Mutating a nanobody against a Caulobacterales acyl carrier protein

The starting design was a 126-residue nanobody (VHH) set against a mostly helical face of an acyl carrier protein from Caulobacterales.

Target sequence: MAQMIPSDDELFDVISKEALIDRATLTREANLEDLGIASLDVISVLFEVEERYGIVVEAEELSDCKTLGELMDKLKDRAQAAASV

Starting design: EVQLQASGGGLVQAGGSLRLSCAASGRAFRRLTDAWFRQAPGKEREFVTAIDLIFLDTSYTDSVKGRFTISRDNAKNTVYLEMNSLKPEDTAVYYCATRDYSTYGDGKYPEDYAYWGQGTQVTVSS

In silico complex, binder last:
């Protein structure tokens, strides 16, 4: 099965569903702290993106992210790296 | 499976400072929290401090607030405990621990942690 690289819209949908956050508030510029995402919600997102896209990112790799876009870019970069094997 | 290696303990006079380190290696799926516990002779292992791996939020037991600081270096996969203004009652074996997504509890009890380092002795003389 070919490795998929998720779009911003696909990632927004996963985040909205797993963290129970209004889709309309999700932008790349949103501050993660202001969104109120719990650590367990982030872990749920990591499980879902692994299931859907084969992306494996550990929680400690995300600790430097301040914005949602930074988090999404780390997921996309990991998908791109896996695809280029 | 994650392996934890704690170091930095020693003998220090009251009012002194020590820095403990705990390096993690290996794999633990979806880690959530790193913590320090301590055990004085004849006492139960007690919670000292914890740091969340994603947002780096910290918590401290009341007796160490303002004196101890937990921090984390992600590049080294290492958690630190900076101990200042040490008191004789801080004398204990200090243990680092980590938990993953699958462990239960609020992270304030030893039972909430699946992986433990070997202890490092901190002795504070009066």
């Amino acid at each position: 099965m070919a490795q998929m690289i998720p779009s911003d819209d696909e990632l927004f949908d996963v985040i909205s569903k797993e963290a129970l956050i209004d889709r309309a508030t999700l932008t790349r510029e949103a501050n993660l702290e202001d969104l109120g995402i719990a650590s367990l919600d982030v872990i749920s997102v990591l499980f879902e993106v692994e299931e859907r896209y084969g992306i494996v990112v550990e929680a400690e790799e995300l600790s430097d992210c301040k914005t949602l876009g930074e988090l999404m870019d780390k997921l996309k970069d990991r998908a791109q790296a896996a695809a280029s094997v | 499976e994650v392996q934890l290696q704690a170091s930095g303990g020693g003998l220090v006079q009251a009012g002194g400072s020590l820095r403990l380190s705990c390096a993690a290696s290996g794999r633990a799926f979806r880690r959530l929290t790193d913590a320090w516990f301590r055990q004085a002779p004849g006492k139960e292992r007690e919670f000292v401090t914890a740091i969340d791996l994603i947002f780096l939020d910290t918590s401290y037991t009341d007796s160490v607030k303002g004196r101890f600081t937990i921090s984390r270096d992600n590049a080294k996969n290492t958690v630190y405990l900076e101990m200042n203004s040490l008191k004789p009652e801080d004398t204990a074996v200090y243990y680092c621990a980590t938990r993953d997504y699958s462990t239960y509890g609020d992270g304030k009890y030893p039972e909430d942690y699946a992986y433990w380092g070997q202890g490092t002795q901190v002795t504070v003389s009066s």

With each chain numbered sequentially, binder F29, R30 and L32 (CDR1) and Y101 (CDR3) covered a hydrophobic patch formed by target L40, I43, L46 and F47. In CDR2, D52 hydrogen-bonded to target S39, while residues 53 to 56 lay against target I37 to S39, V42, A59, E60 and S63.

Every structure and binding outcome here was computed, and none was measured. Each mutant was made from the best binder so far, called the template.

1. R30->L removed an arginine that lay on target I43, L46 and F47, formed salt bridges with target E50 and E58, and hydrogen-bonded to the target backbone. Predicted affinity fell far below the template's. No reliable pose emerged, plausibly because leucine could supply none of the arginine's polar side-chain bonds.

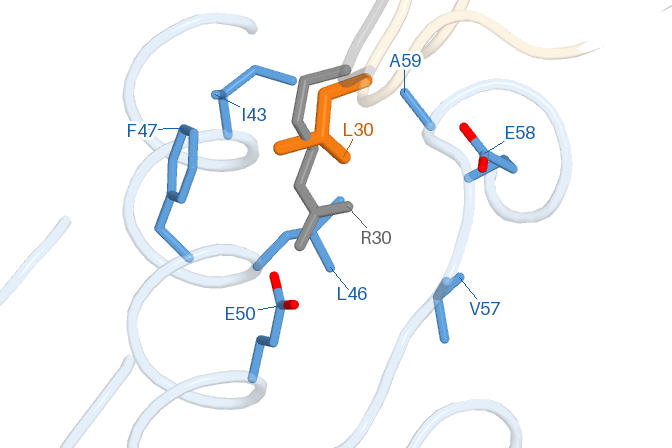
R30->L, with the old side chain in gray, the new one in orange, and target residues including L46, E50 and E58 in blue. In every panel, a dashed line is a polar contact in that particular model; a bond that most other predictions lack is treated as absent in the text.

2. L53->H and I54->M changed residues that touched target E60 and target S39, V42 and A59, respectively. Introducing them decreased predicted affinity. The complex could not be modelled with confidence, and neither mutation could be singled out.

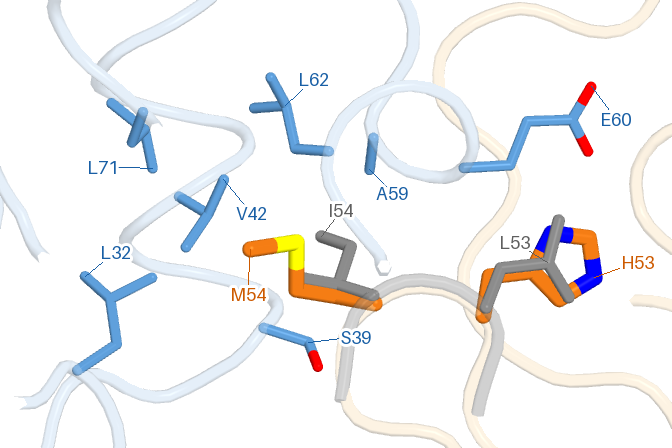
L53->H and I54->M near target S39, V42, A59 and E60.

3. F29->Y added a hydroxyl to a ring resting on target F47. According to the prediction, this mutant bound better, and it became the template. Y29 kept the ring contact and hydrogen-bonded to target E50, while binder I54 gained contact with target I43. The hydroxyl probably suited this spot where hydrophobic and acidic surfaces met.

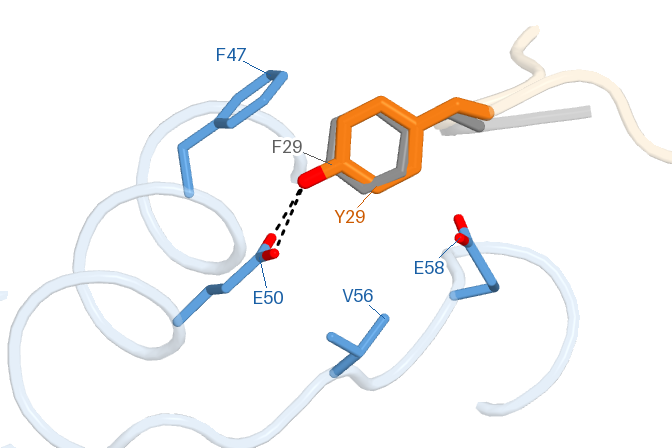
F29->Y beside target F47 and E50.

4. L53->V shortened a side chain on target E60, and F55->Y altered a ring then lying on target L32, S39 and V42. The pair strengthened the modelled interaction and was carried forward. V53 touched target A59 as well as E60, and Y55 lay against target E33 and I37, hydrogen-bonding to the latter's backbone. Either the added packing or the new bond could have helped.

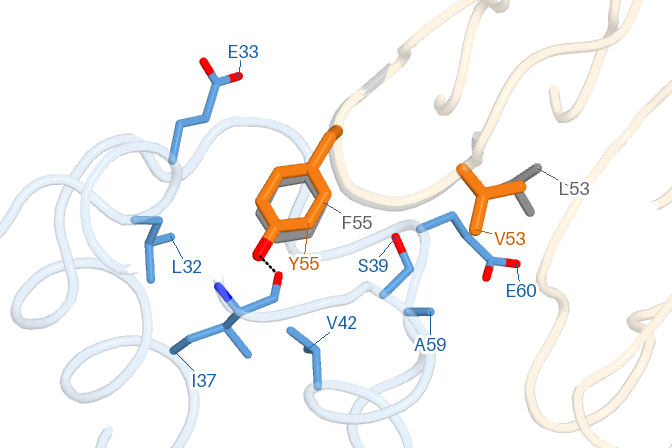
L53->V and F55->Y with target E33, I37, A59 and E60.

5. R30->Y replaced the arginine bridging target E50 and E58, and Y55->E replaced the ring on target E33 and I37. Predicted binding was severely impaired, and the binder had no dependable placement. Lost salt bridges and a new negative charge near target E33 were both plausible causes.

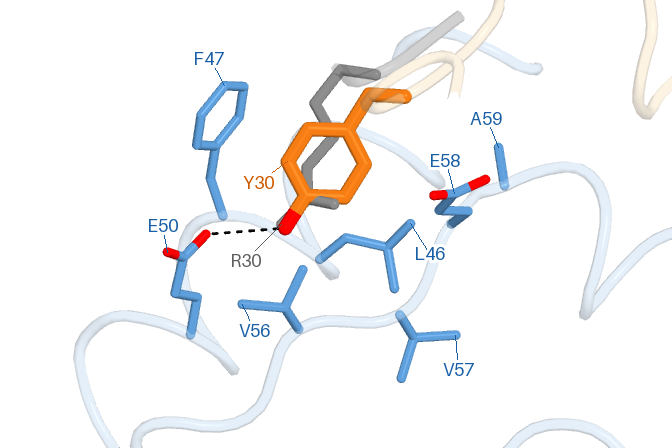
R30->Y near target F47, E50 and E58.

6. Y29->F removed the hydroxyl bonded to target E50, and L32->K put a charge where the binder's leucine met target S39, L40 and I43. As a result, computed affinity dropped sharply. The pose was uncertain, but burying lysine against hydrophobic residues may have compounded the loss of the earlier gain.

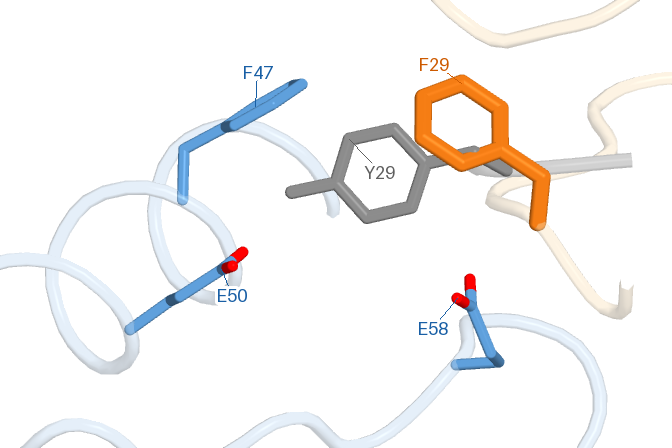
Y29->F, laid onto the earlier design's pose, with target F47, E50 and E58.

7. I54->L reshaped the side chain on target S39, V42 and A59, while Y55->M replaced the tyrosine bonded to target I37. Expected affinity was diminished relative to the template. L54 kept those neighbours and added target L62, but M55 only grazed the surface, and binder L56 lost target S63. Losing the ring and its bond may have outweighed the extra packing.

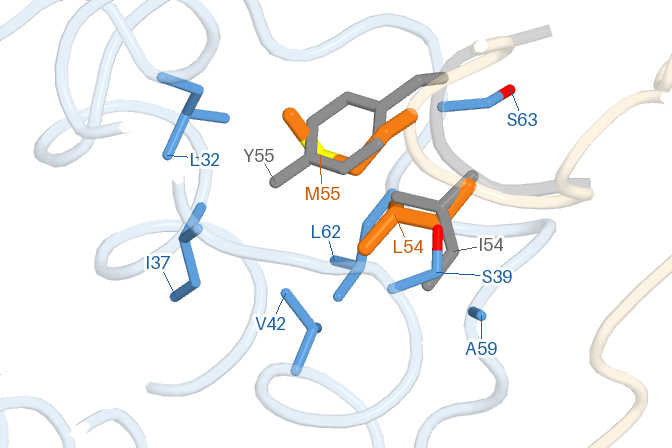
I54->L and Y55->M among target I37, S39, V42, A59 and L62.

8. Y29->L took the tyrosine off target F47 and E50, and V53->A trimmed the side chain on target A59 and E60. Introducing both greatly decreased predicted affinity. Without a trustworthy pose, reduced packing and the missing hydroxyl remained only likely explanations.

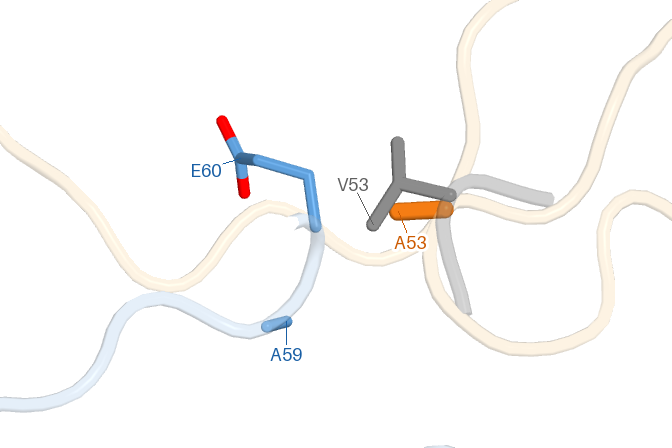
V53->A beside target A59 and E60.

9. R30->F and Y101->L changed two residues that shared target I43 and F47, the arginine also pairing with target E50 and E58. The mutant was predicted to bind far worse than the template and had no well-defined pose. This fitted a need for arginine at binder position 30, although the second mutation may have contributed.

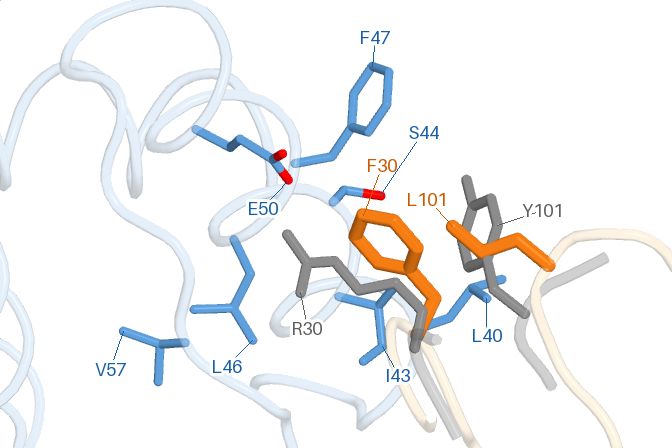
R30->F and Y101->L with target I43, L46, F47 and E50.

10. L32->V shortened the binder's leucine on target S39, L40 and I43, and V53->L reverted the valine on target A59 and E60. Together they weakened the modelled interaction. V32 reached only target I43, and L53 only target E60, suggesting poorer packing at one or both sites.

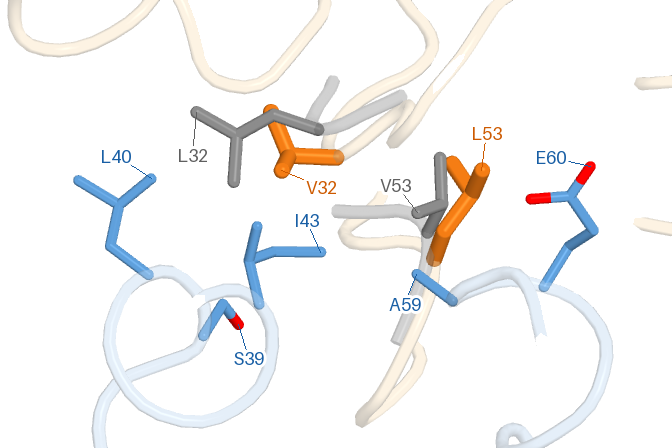
L32->V and V53->L with target S39, L40, I43, A59 and E60.

11. I54->V trimmed the residue on target S39, V42 and A59, and Y55->Q removed the ring on target E33 and I37. Computed binding was greatly impaired. Yet V54 kept the same partners, and Q55 still bonded to the backbone of target I37 while resting on target S39. Lost bulk may have mattered, but the contacts did not explain so large a drop.

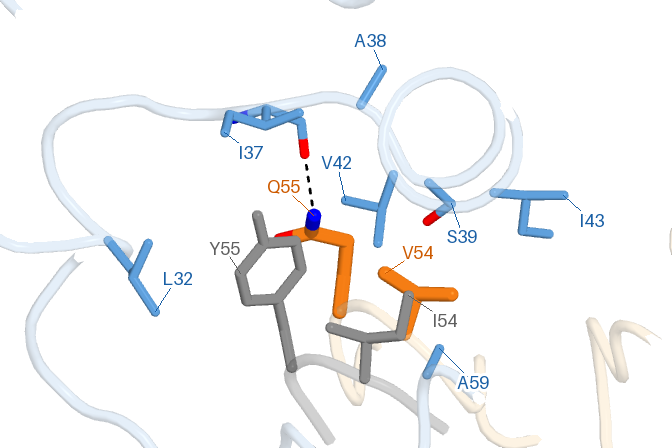
I54->V and Y55->Q near target I37, S39, V42 and A59.

12. Y101->D exchanged the ring covering target I43 and F47 for a short acidic side chain. Predicted affinity fell steeply as a result, and no convincing pose was found. Aspartate probably left the hydrophobic patch uncovered while bringing negative charge toward an already acidic target.

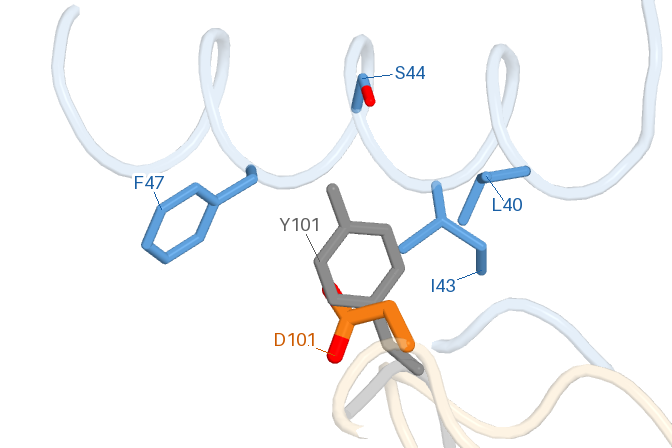
Y101->D facing target L40, I43, S44 and F47.

13. Y29->P replaced the tyrosine that met target F47 and E50. Modelled affinity was lower than the template's. P29 merely brushed target E58, binder R30 lost its bond to the backbone of target V57, and binder L32 lost target I43. Although binder R27 gained a salt bridge to target E58, proline seemed to cost both the tyrosine's contacts and some of its neighbours'.

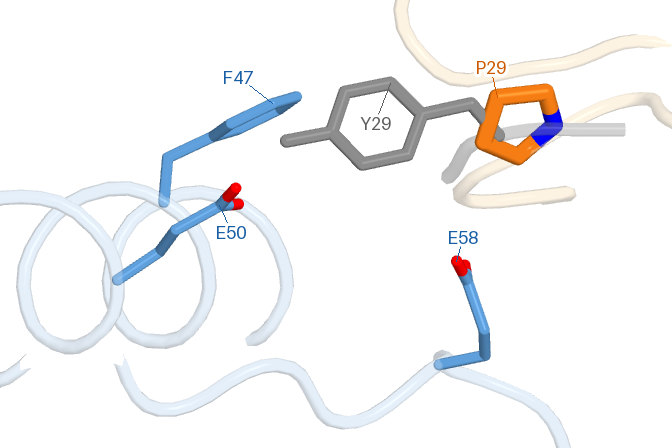
Y29->P with target F47, E50 and E58.

14. A28->I enlarged a residue that only skimmed target E58, and Y109->R changed one with no lasting target contact. Introducing them greatly increased predicted affinity, and this mutant became the template. I28 lightly touched target E58 and E60, and R109 found no steady partner. Binder R27 gained a salt bridge to target E61, while binder N74 lost a bond to the backbone of target E60. Added positive charge may have suited the acidic target, but the contacts neither explained the size of the gain nor assigned it to one mutation.

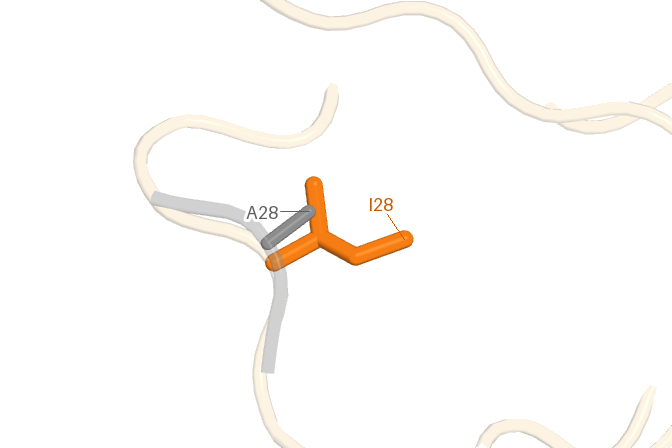
A28->I, with no target residue close enough to be drawn.

15. Y29->P removed the tyrosine on target F47 and E50, and D57->T removed a negative charge near target E33. According to the prediction, this mutant bound far worse. P29 and T57 made only glancing contacts, and binder R27 and R31 lost target E61 and E60, respectively. Any relief of repulsion was apparently too small to offset the disturbance to CDR1.

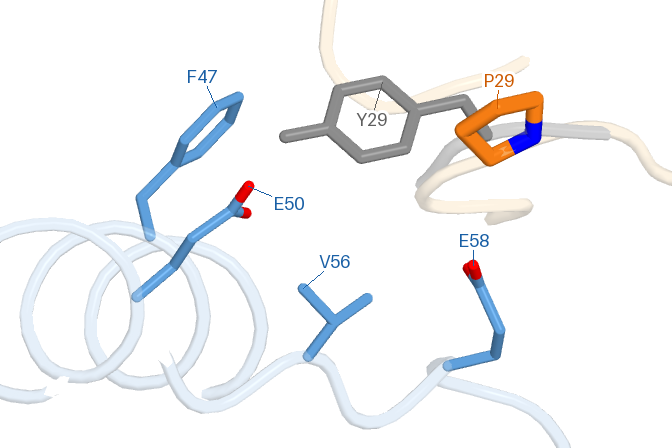
Y29->P near target F47, E50, V56 and E58.

16. R27->I replaced an arginine that lay on target E58 and paired with target E61, while Y29->R replaced the tyrosine on target F47 and E50. The pair left the predicted interaction about the same, and the template was kept. I27 had no steady contact, but R29 formed salt bridges with target E50 and E58, and binder N77 hydrogen-bonded to target E60. These gains may have balanced the losses.

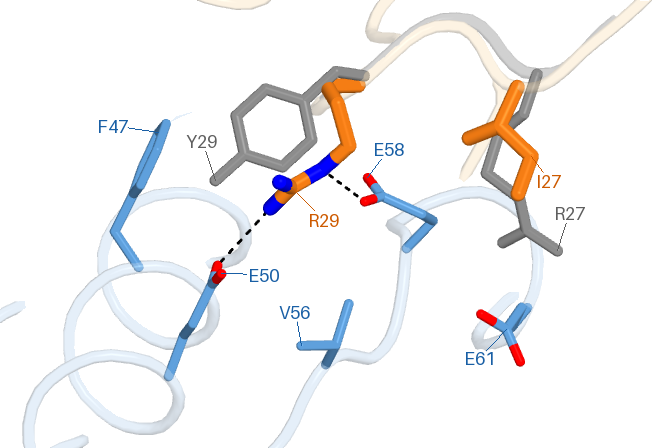
R27->I and Y29->R with target F47, E50, E58 and E61.

17. L56->V shortened the residue on target S63, and D57->T neutralized the charge near target E33. Expected binding was roughly preserved, and neither mutation was adopted. V56 still met target S63, and T57 had no steady partner. Binder N74 regained its bond to target E60, while binder R27 lost its salt bridge to target E61, suggesting that this bridge was not essential.

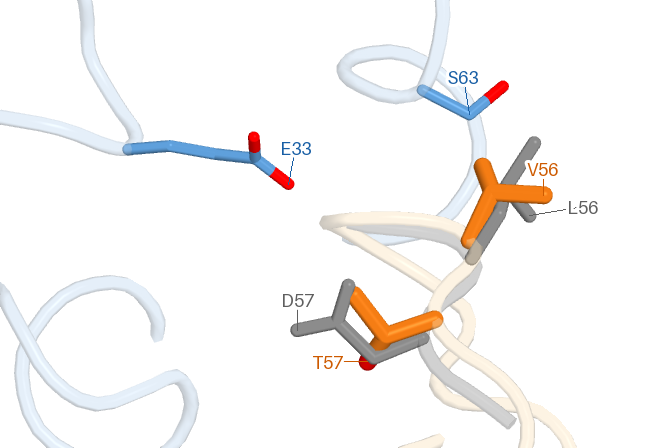
L56->V and D57->T beside target E33 and S63.

18. Y29->P and L56->V changed the tyrosine on target F47 and E50 and the leucine on target S63. As a result, computed affinity decreased. Both new residues made only faint contact, binder R30 lost its bonds to the backbone of target L46 and V57, and binder R31 lost target E60, although binder I54 gained target I43. Proline was the likelier cause, since it had also lowered predicted affinity alone.

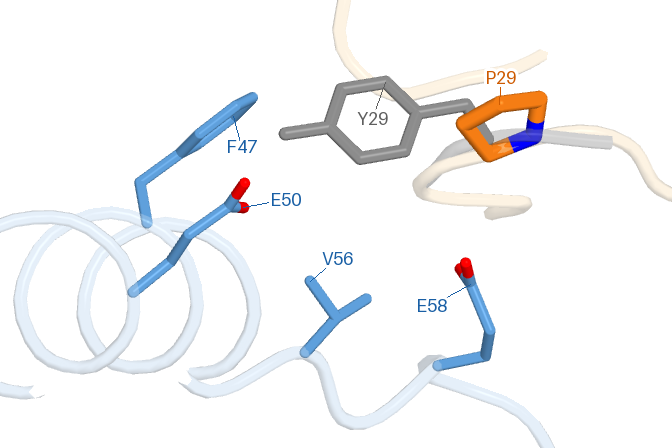
Y29->P alongside target F47, E50, V56 and E58.

The best design was mutant 14, which carried A28->I, F29->Y, L53->V, F55->Y and Y109->R. It had a confidently modelled interface and was predicted to bind far better than the starting design.

Final design: EVQLQASGGGLVQAGGSLRLSCAASGRIYRRLTDAWFRQAPGKEREFVTAIDVIYLDTSYTDSVKGRFTISRDNAKNTVYLEMNSLKPEDTAVYYCATRDYSTYGDGKRPEDYAYWGQGTQVTVSS

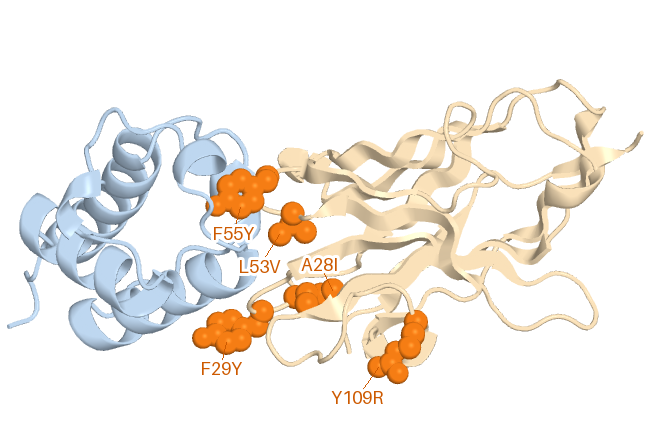
The final complex, with the target in pale blue, the binder in pale orange, and side chains that differ from the start as orange spheres.

The predictions favored a binder that covered the hydrophobic patch around target I43 and F47 and offered polar or positive partners to the surrounding glutamates. In CDR1, that meant arginine at 30 for target E50 and E58, leucine at 32, and a side chain at 29 able to bond to target E50. Tyrosine did this while covering target F47, and arginine was tolerated alongside R27->I. In CDR3, the favored cover for the patch was tyrosine at 101.

In CDR2, the predictions favored valine at 53, isoleucine at 54 and tyrosine at 55, while positions 56 and 57 appeared more forgiving. This evidence came from paired mutations, as did that for binder L32 and for the large joint benefit of I28 and R109. The models disfavored proline at binder position 29, aspartate at 101, and every mutant that gave up R30 or the aromatic ring at 55.